Client: The target is a zinc-finger domain-containing protein from Oscillospiraceae, or possibly one domain of it. Its sequence is: MSDITKIRCRKCLLEDMDENDFLRDMRSHIAAYPADKKVSEEEYRQRLDFCKDCEKLVDGMCVLCGCYVELRALKIGMRCADIDKKW

My starting design is a 72-residue minibinder: NMNAEEFRSHFLRAVYRIQDLIEQGRKEEARRALHELRRIFERYKELVPDESESFILQLKRLQRLIERLPPQ

The two are predicted to dock like this:
Amino acid sequence: MSDITKIRCRKCLLEDMDENDFLRDMRSHIAAYPADKKVSEEEYRQRLDFCKDCEKLVDGMCVLCGCYVELRALKIGMRCADIDKKW
Amino acid sequence: NMNAEEFRSHFLRAVYRIQDLIEQGRKEEARRALHELRRIFERYKELVPDESESFILQLKRLQRLIERLPPQ
Repeated sequence: MSDITKIRCRKCLLEDMDENDFLRDMRSHIAAYPADKKVSEEEYRQRLDFCKDCEKLVDGMCVLCGCYVELRALKIGMRCADIDKKW
Repeated sequence: NMNAEEFRSHFLRAVYRIQDLIEQGRKEEARRALHELRRIFERYKELVPDESESFILQLKRLQRLIERLPPQ
């Protein structure tokens, strides 16, 4: 086994993964999150675009915080976990 | 005394260890490691209150993957 962390696509978000139950749980958390605490759809997309191309993204998760980026990037009060703050 | 950064690092390492056990088909070892990780999460989750949803989803994901493994 050459590199477990590289088996899956580096740019993959959770919607690209083969876990229907997990995706359903993720979507439920997003849908239930208070609308007034979500960033705009445009800002959310922009944040996710940074994560999609980030070398620290593995299986939908940022390796710096262990957070699923689709949940972290949604929240107004959160910033990128990198000290360089990509967003 | 563990801080938030140490907890995140510990959690992430445990996740990759459990995934490695799952890939090797080591169902009972993966179950024991996940049980230990749940106990650690419950003890330290207040260090990362705004991130808990991600950790909860990770624990659920690992549980489902383990239970899909054939019996040892």

Where does it sit?

Consultant: The site combines a helical surface of the target, including D21, F22, D25, M26 and H29, with loop residues around C65, C67 and Y68 and the nearby R72 and K75. The binder's helix 3 makes most of the contacts, while its helix 1 rests against target M61, V63 and C65. All structures and outcomes here are computed predictions, not laboratory measurements.

Client: Take each mutant against the best design so far, the parent sequence. What does L57S do?

Consultant: It underperforms in silico. Binder L57, on helix 3, nestles among target F22, D25, M26, H29 and Y68. With serine there, the binder cannot be placed reliably. A small polar side chain probably leaves this largely hydrophobic patch unfilled, so leucine stays.

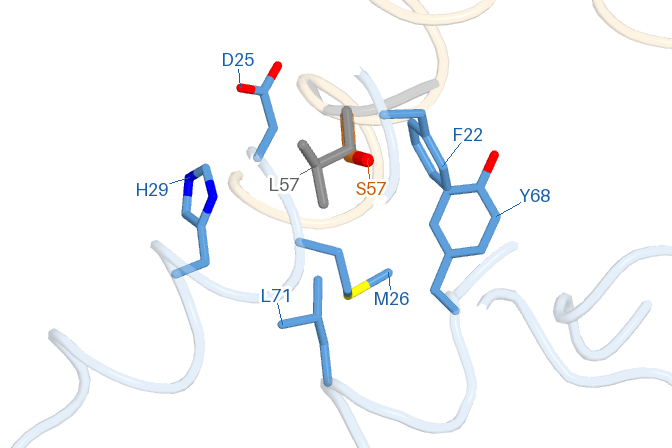
L57S laid onto the parent's pose, with the old side chain gray, the new one orange, and target F22, D25, M26, H29 and Y68 blue. Only one of the repeated predictions is pictured each time, with dashes for its possible hydrogen bonds; the text goes by what most predictions agree on, which may be fewer bonds.

Client: What about Q58A, next door?

Consultant: This mutant outperforms the start in silico and becomes the parent sequence. Glutamine hydrogen-bonds to target Y68 and packs against it; alanine keeps only the packing, and the binder shifts. Binder V15 now meets target M61, binder Y16 meets target V63, and binder Q19 hydrogen-bonds to target D59. In exchange, binder R8, L12 and L57 lose their packing with target C65, M61 and F22, respectively. The smaller side chain may let the helices settle in a way that is worth more than the lost hydrogen bond.

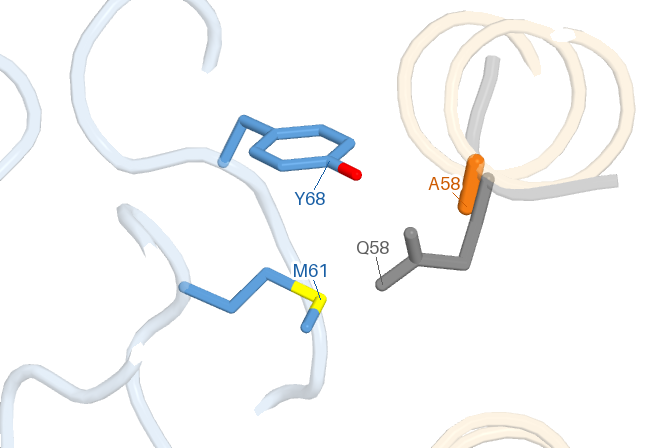
Q58A beside target M61 and Y68.

Client: How does S54I fare?

Consultant: It is expected to hurt badly. Binder S54, on helix 3, lies against target C67 and hydrogen-bonds to the backbone of target Y68. The mutant has no dependable pose. Isoleucine lacks the hydroxyl and adds branched bulk, which probably fits poorly so close to the target's main chain.

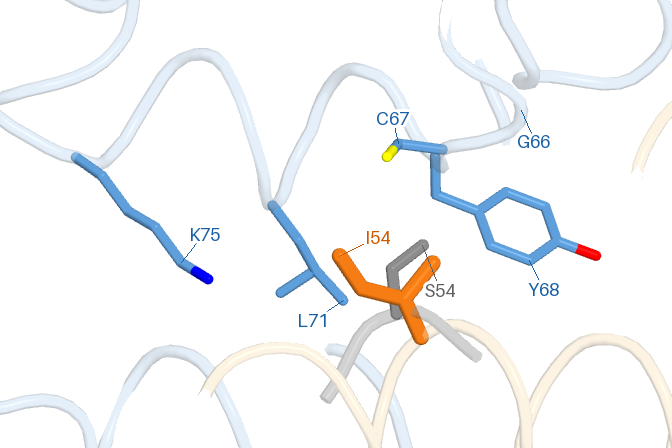
S54I with target G66, C67, Y68, L71 and K75.

Client: And E53Q?

Consultant: It underperforms the parent sequence in silico. Binder E53, also on helix 3, leans on target H29, whereas glutamine only grazes target H29 and L71. Binder V15 also loses its contact with target M61. The two side chains are similar in size, so the missing negative charge may matter, especially with target K75 nearby.

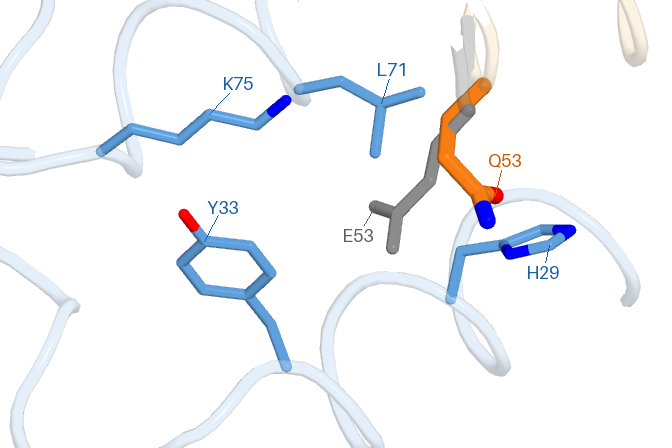
E53Q among target H29, Y33, L71 and K75.

Client: What happens with R8K on helix 1?

Consultant: The prediction is essentially unchanged, and arginine is kept. In the parent sequence, binder R8 merely brushes target C65, and lysine does the same. Exchanging one long, positive side chain for another seems to matter little at so light a contact.

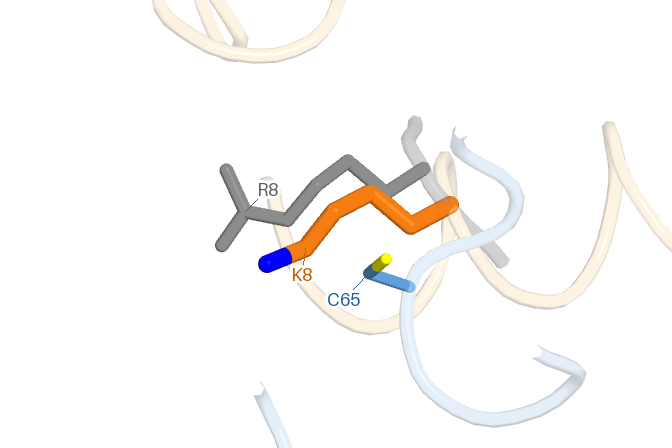
R8K next to target C65.

Client: What about R61L?

Consultant: It underperforms by a wide margin in silico. Binder R61, on helix 3, stretches along target M17, E19 and F22 and forms a salt bridge with that glutamate. No trustworthy placement emerges with leucine. It could offer hydrophobic contact, but it has neither arginine's reach nor its charge, and this spot probably needs one or both.

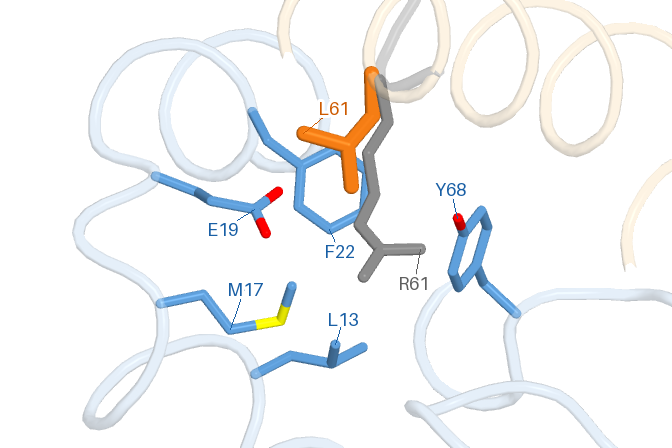
R61L superimposed on the parent's pose, with target L13, M17, E19, F22 and Y68.

Client: And R64Y, a turn further along the helix?

Consultant: It comes out about level in silico, so the parent sequence stands. Both side chains rest on target D21, but tyrosine gives up the salt bridge to target D25. Elsewhere, binder Y16 gains a backbone hydrogen bond with target R8, binder I22 meets target I7, and binder R61 hydrogen-bonds to that isoleucine's backbone. Binder V15 and Y16 both lose their packing with target M61. The gains and losses may roughly cancel.

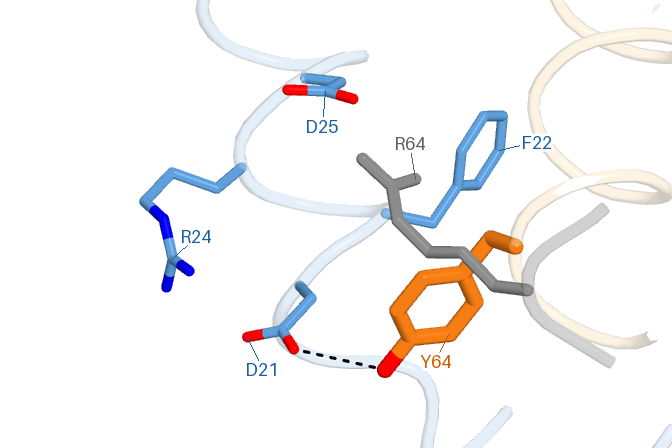
R64Y with target D21, F22, R24 and D25.

Client: How does V15Y compare?

Consultant: This edit is expected to hurt. Binder V15, on helix 1, sits against target M61, a compact hydrophobic pairing. With tyrosine the binder's position becomes uncertain. A plausible reading is that the large ring does not fit the space valine occupies.

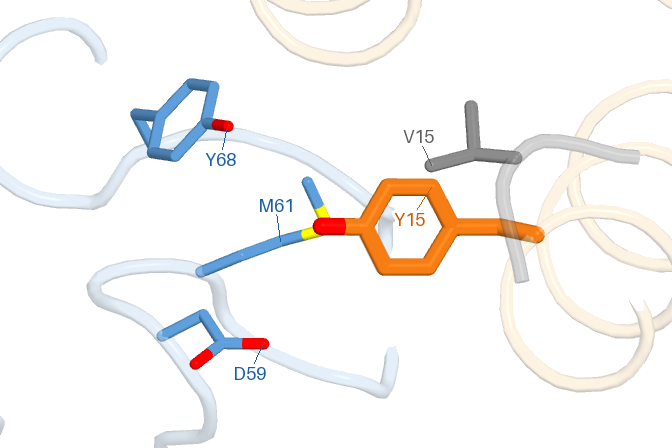
V15Y near target D59, M61 and Y68.

Client: What of its neighbor, with Y16Q?

Consultant: It makes no appreciable difference in silico and is not carried forward. Binder Y16 covers target V58, M61 and V63; glutamine instead makes a backbone hydrogen bond with target R8. Binder V15 parts from target M61, and binder D50 loses its backbone hydrogen bond with target K75. The contacts do not readily explain why those losses cost so little.

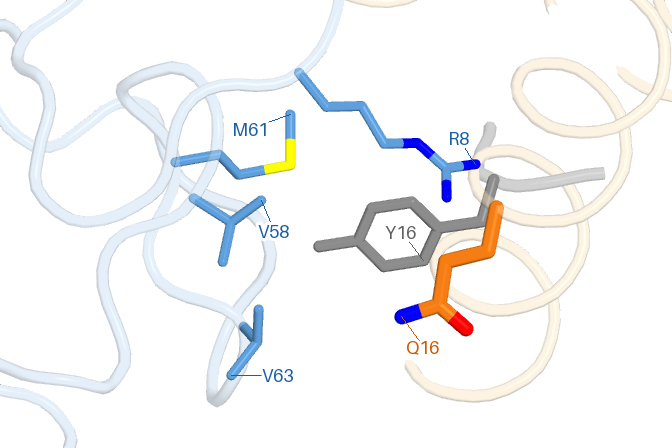
Y16Q with target R8, V58, M61 and V63.

Client: What does E53R do?

Consultant: It is expected to hurt a great deal. Glutamate rests on target H29, while the arginine mutant finds no convincing pose. The edit lengthens the side chain and reverses its charge near target K75, so crowding and repulsion are both plausible. That would fit the milder setback with neutral glutamine.

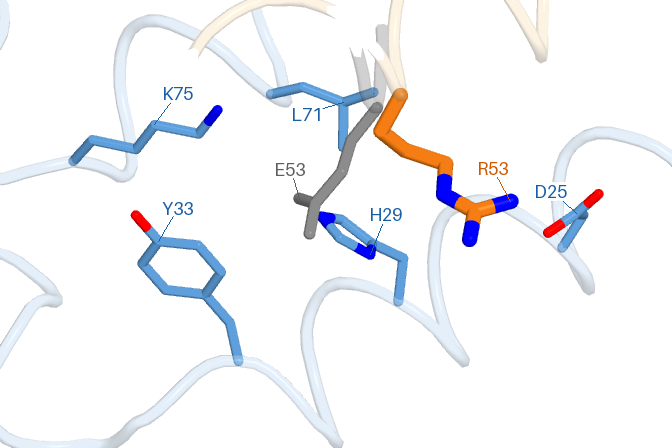
E53R among target D25, H29, Y33, L71 and K75.

Client: And S54T?

Consultant: The mutant underperforms in silico. Threonine retains a hydroxyl that could in principle reach the backbone of target Y68, as serine's does, yet the complex is too uncertain to show such a bond. Its extra methyl group may crowd the snug contact with target C67, and beta-branched residues are generally less comfortable in helices.

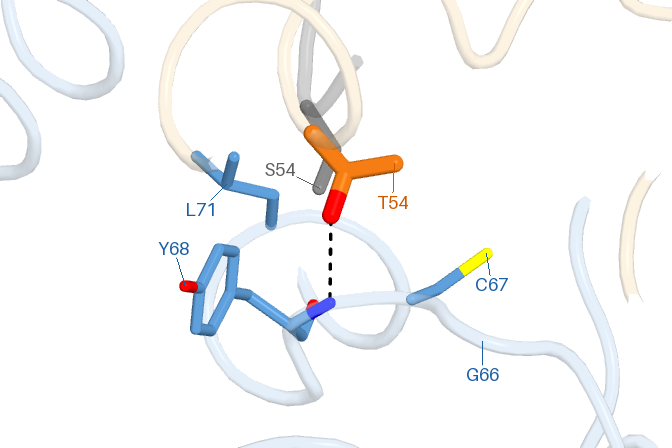
S54T beside target G66, C67, Y68 and L71.

Client: How about R61E?

Consultant: In silico, it underperforms severely. Arginine's packing along target M17, E19 and F22 gives way to an unreliable pose. Glutamate would put a negative charge where a positive one pairs with target E19. Since leucine also fares poorly, losing that long, positive side chain is the likely common cause.

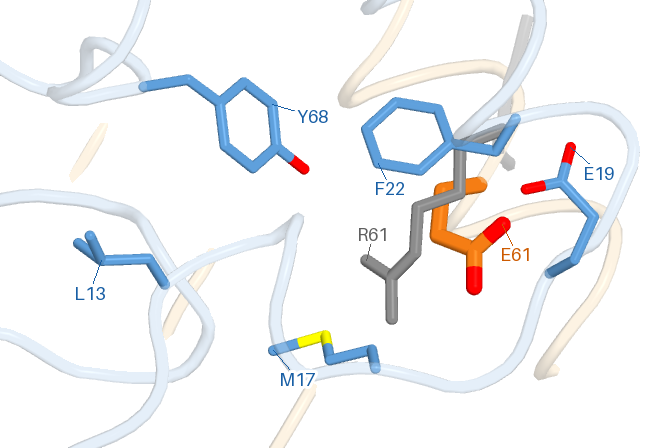
R61E with target L13, M17, E19, F22 and Y68.

Client: What is the prediction for E53D?

Consultant: It strongly outperforms the parent sequence in silico and takes its place, carrying Q58A along. Where glutamate simply rests on target H29, aspartate also hydrogen-bonds to it, packs against target L71 and forms a salt bridge with target K75. Binder L12 regains target M61 and binder E51 reaches target M78, though binder L57 loses its packing with target Y68. Aspartate carries the same charge on a side chain one carbon shorter, which appears to position it better between the histidine and the lysine.

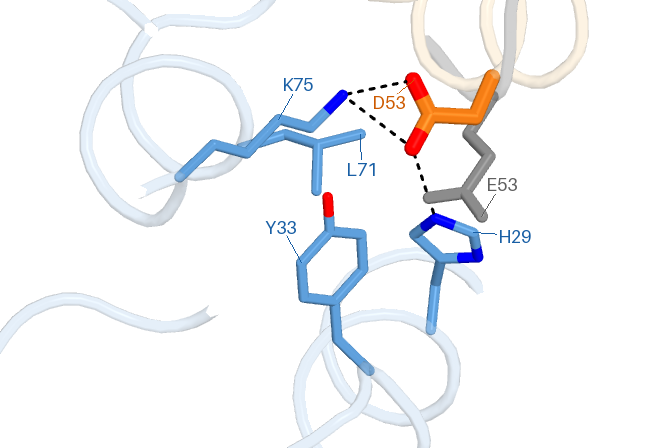
E53D among target H29, Y33, L71 and K75.

Client: And F55R?

Consultant: It is expected to help greatly, and it joins Q58A and E53D in the parent sequence. Binder F55, on helix 3, lies against target G66; arginine instead hydrogen-bonds to the backbone of target C65. Binder Y16 loses its packing with target M61, as does binder E51 with target M78. Backbone carbonyls in a loop can accept hydrogen bonds, so a flexible donor probably suits this spot better than a nonpolar ring.

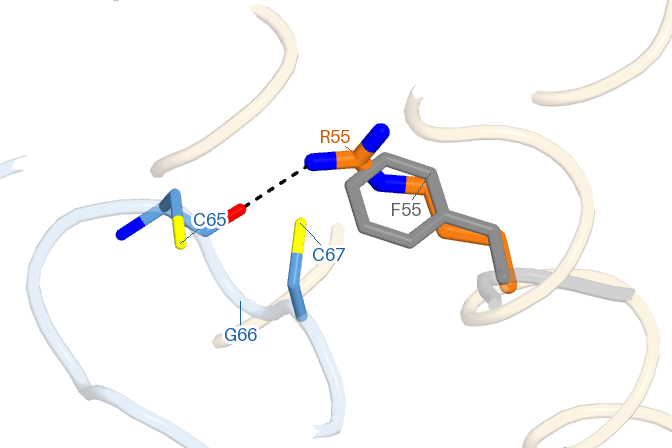
F55R beside target C65, G66 and C67.

Client: What does S54Q do in this parent sequence?

Consultant: It underperforms heavily in silico. Glutamine still touches target C67 and extends to target L71 and R72, but serine's hydrogen bond to the backbone of target Y68 is gone. Binder D50 also loses its packing with target M78. The added contact apparently cannot replace a small side chain bonded closely to the loop.

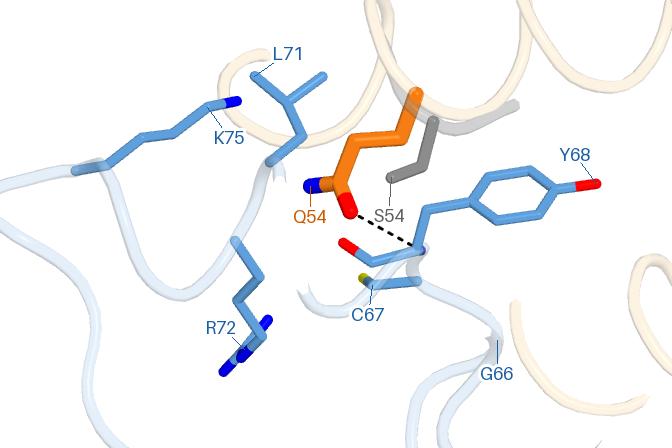
S54Q with target G66, C67, Y68, L71, R72 and K75.

Client: How does R64Y fare with E53D and F55R present?

Consultant: Here it is expected to hurt, so arginine stays. Tyrosine keeps the contact with target D21 but replaces the salt bridge to target D25 with a hydrogen bond. Binder K60 loses its own salt bridge to that aspartate, while binder Q19 and E23 gain contact with target I7. The broader loss of charge pairing may explain why an edit that is neutral in one parent sequence is costly in another.

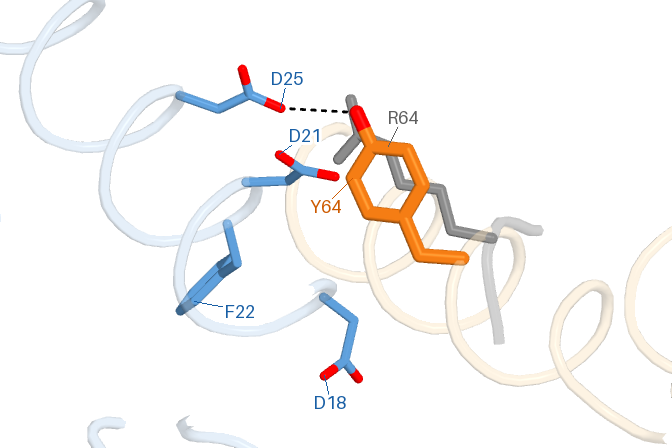
R64Y near target D18, D21, F22 and D25.

Client: And S54E?

Consultant: This mutant underperforms sharply in silico. Serine's contacts with target C67 and the Y68 backbone give way to a binder with no well-defined placement. Glutamate is larger and ordinarily cannot donate a hydrogen bond from its side chain. Isoleucine, threonine and glutamine are all larger than serine too, so limited room is a reasonable inference.

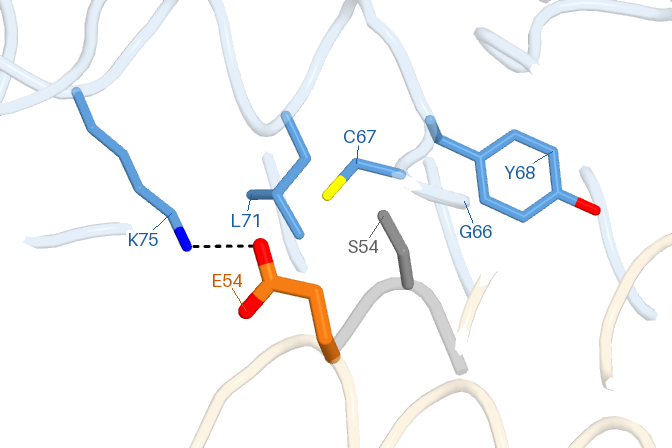
S54E with target G66, C67, Y68, L71 and K75.

Client: Which design comes out best overall?

Consultant: The one combining E53D, F55R and Q58A, which far outperforms the start in silico and has a confidently predicted interface. Its sequence is: NMNAEEFRSHFLRAVYRIQDLIEQGRKEEARRALHELRRIFERYKELVPDESDSRILALKRLQRLIERLPPQ

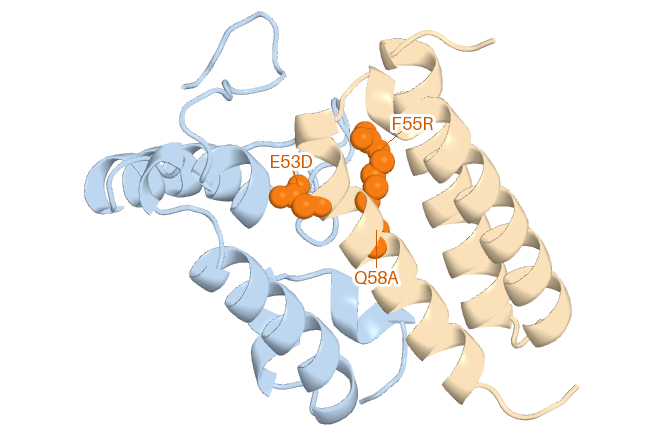
The whole final complex, with the target pale blue, the binder pale orange, and side chains that differ from the start as orange spheres.

Client: So what does this target want from a binder?

Consultant: The predictions favor an interface carried by the binder's helix 3, with short side chains near the target's loop. That means aspartate at 53 for target H29 and K75, serine at 54 for the backbone of target Y68, and alanine at 58 against that same tyrosine. Beside them, they favor arginine at 55 to bond with the backbone of target C65, and leucine at 57 against target D25 and M26.

Further along, positive side chains match the target's acidic surface: binder R61 pairs with target E19, binder K60 and R64 with target D25, and binder R68 with target D18. Binder E51 likewise pairs with target R72, although no edit tests binder positions 51, 60 or 68. Helix 1 adds hydrophobic contact through binder L12 and appears more tolerant at positions 8 and 16.

On the binder, the predictions argue against enlarging position 54, removing or reversing the charge at 53 or 61, and placing serine at 57 or tyrosine at 15. Tyrosine at 64 is neutral at best.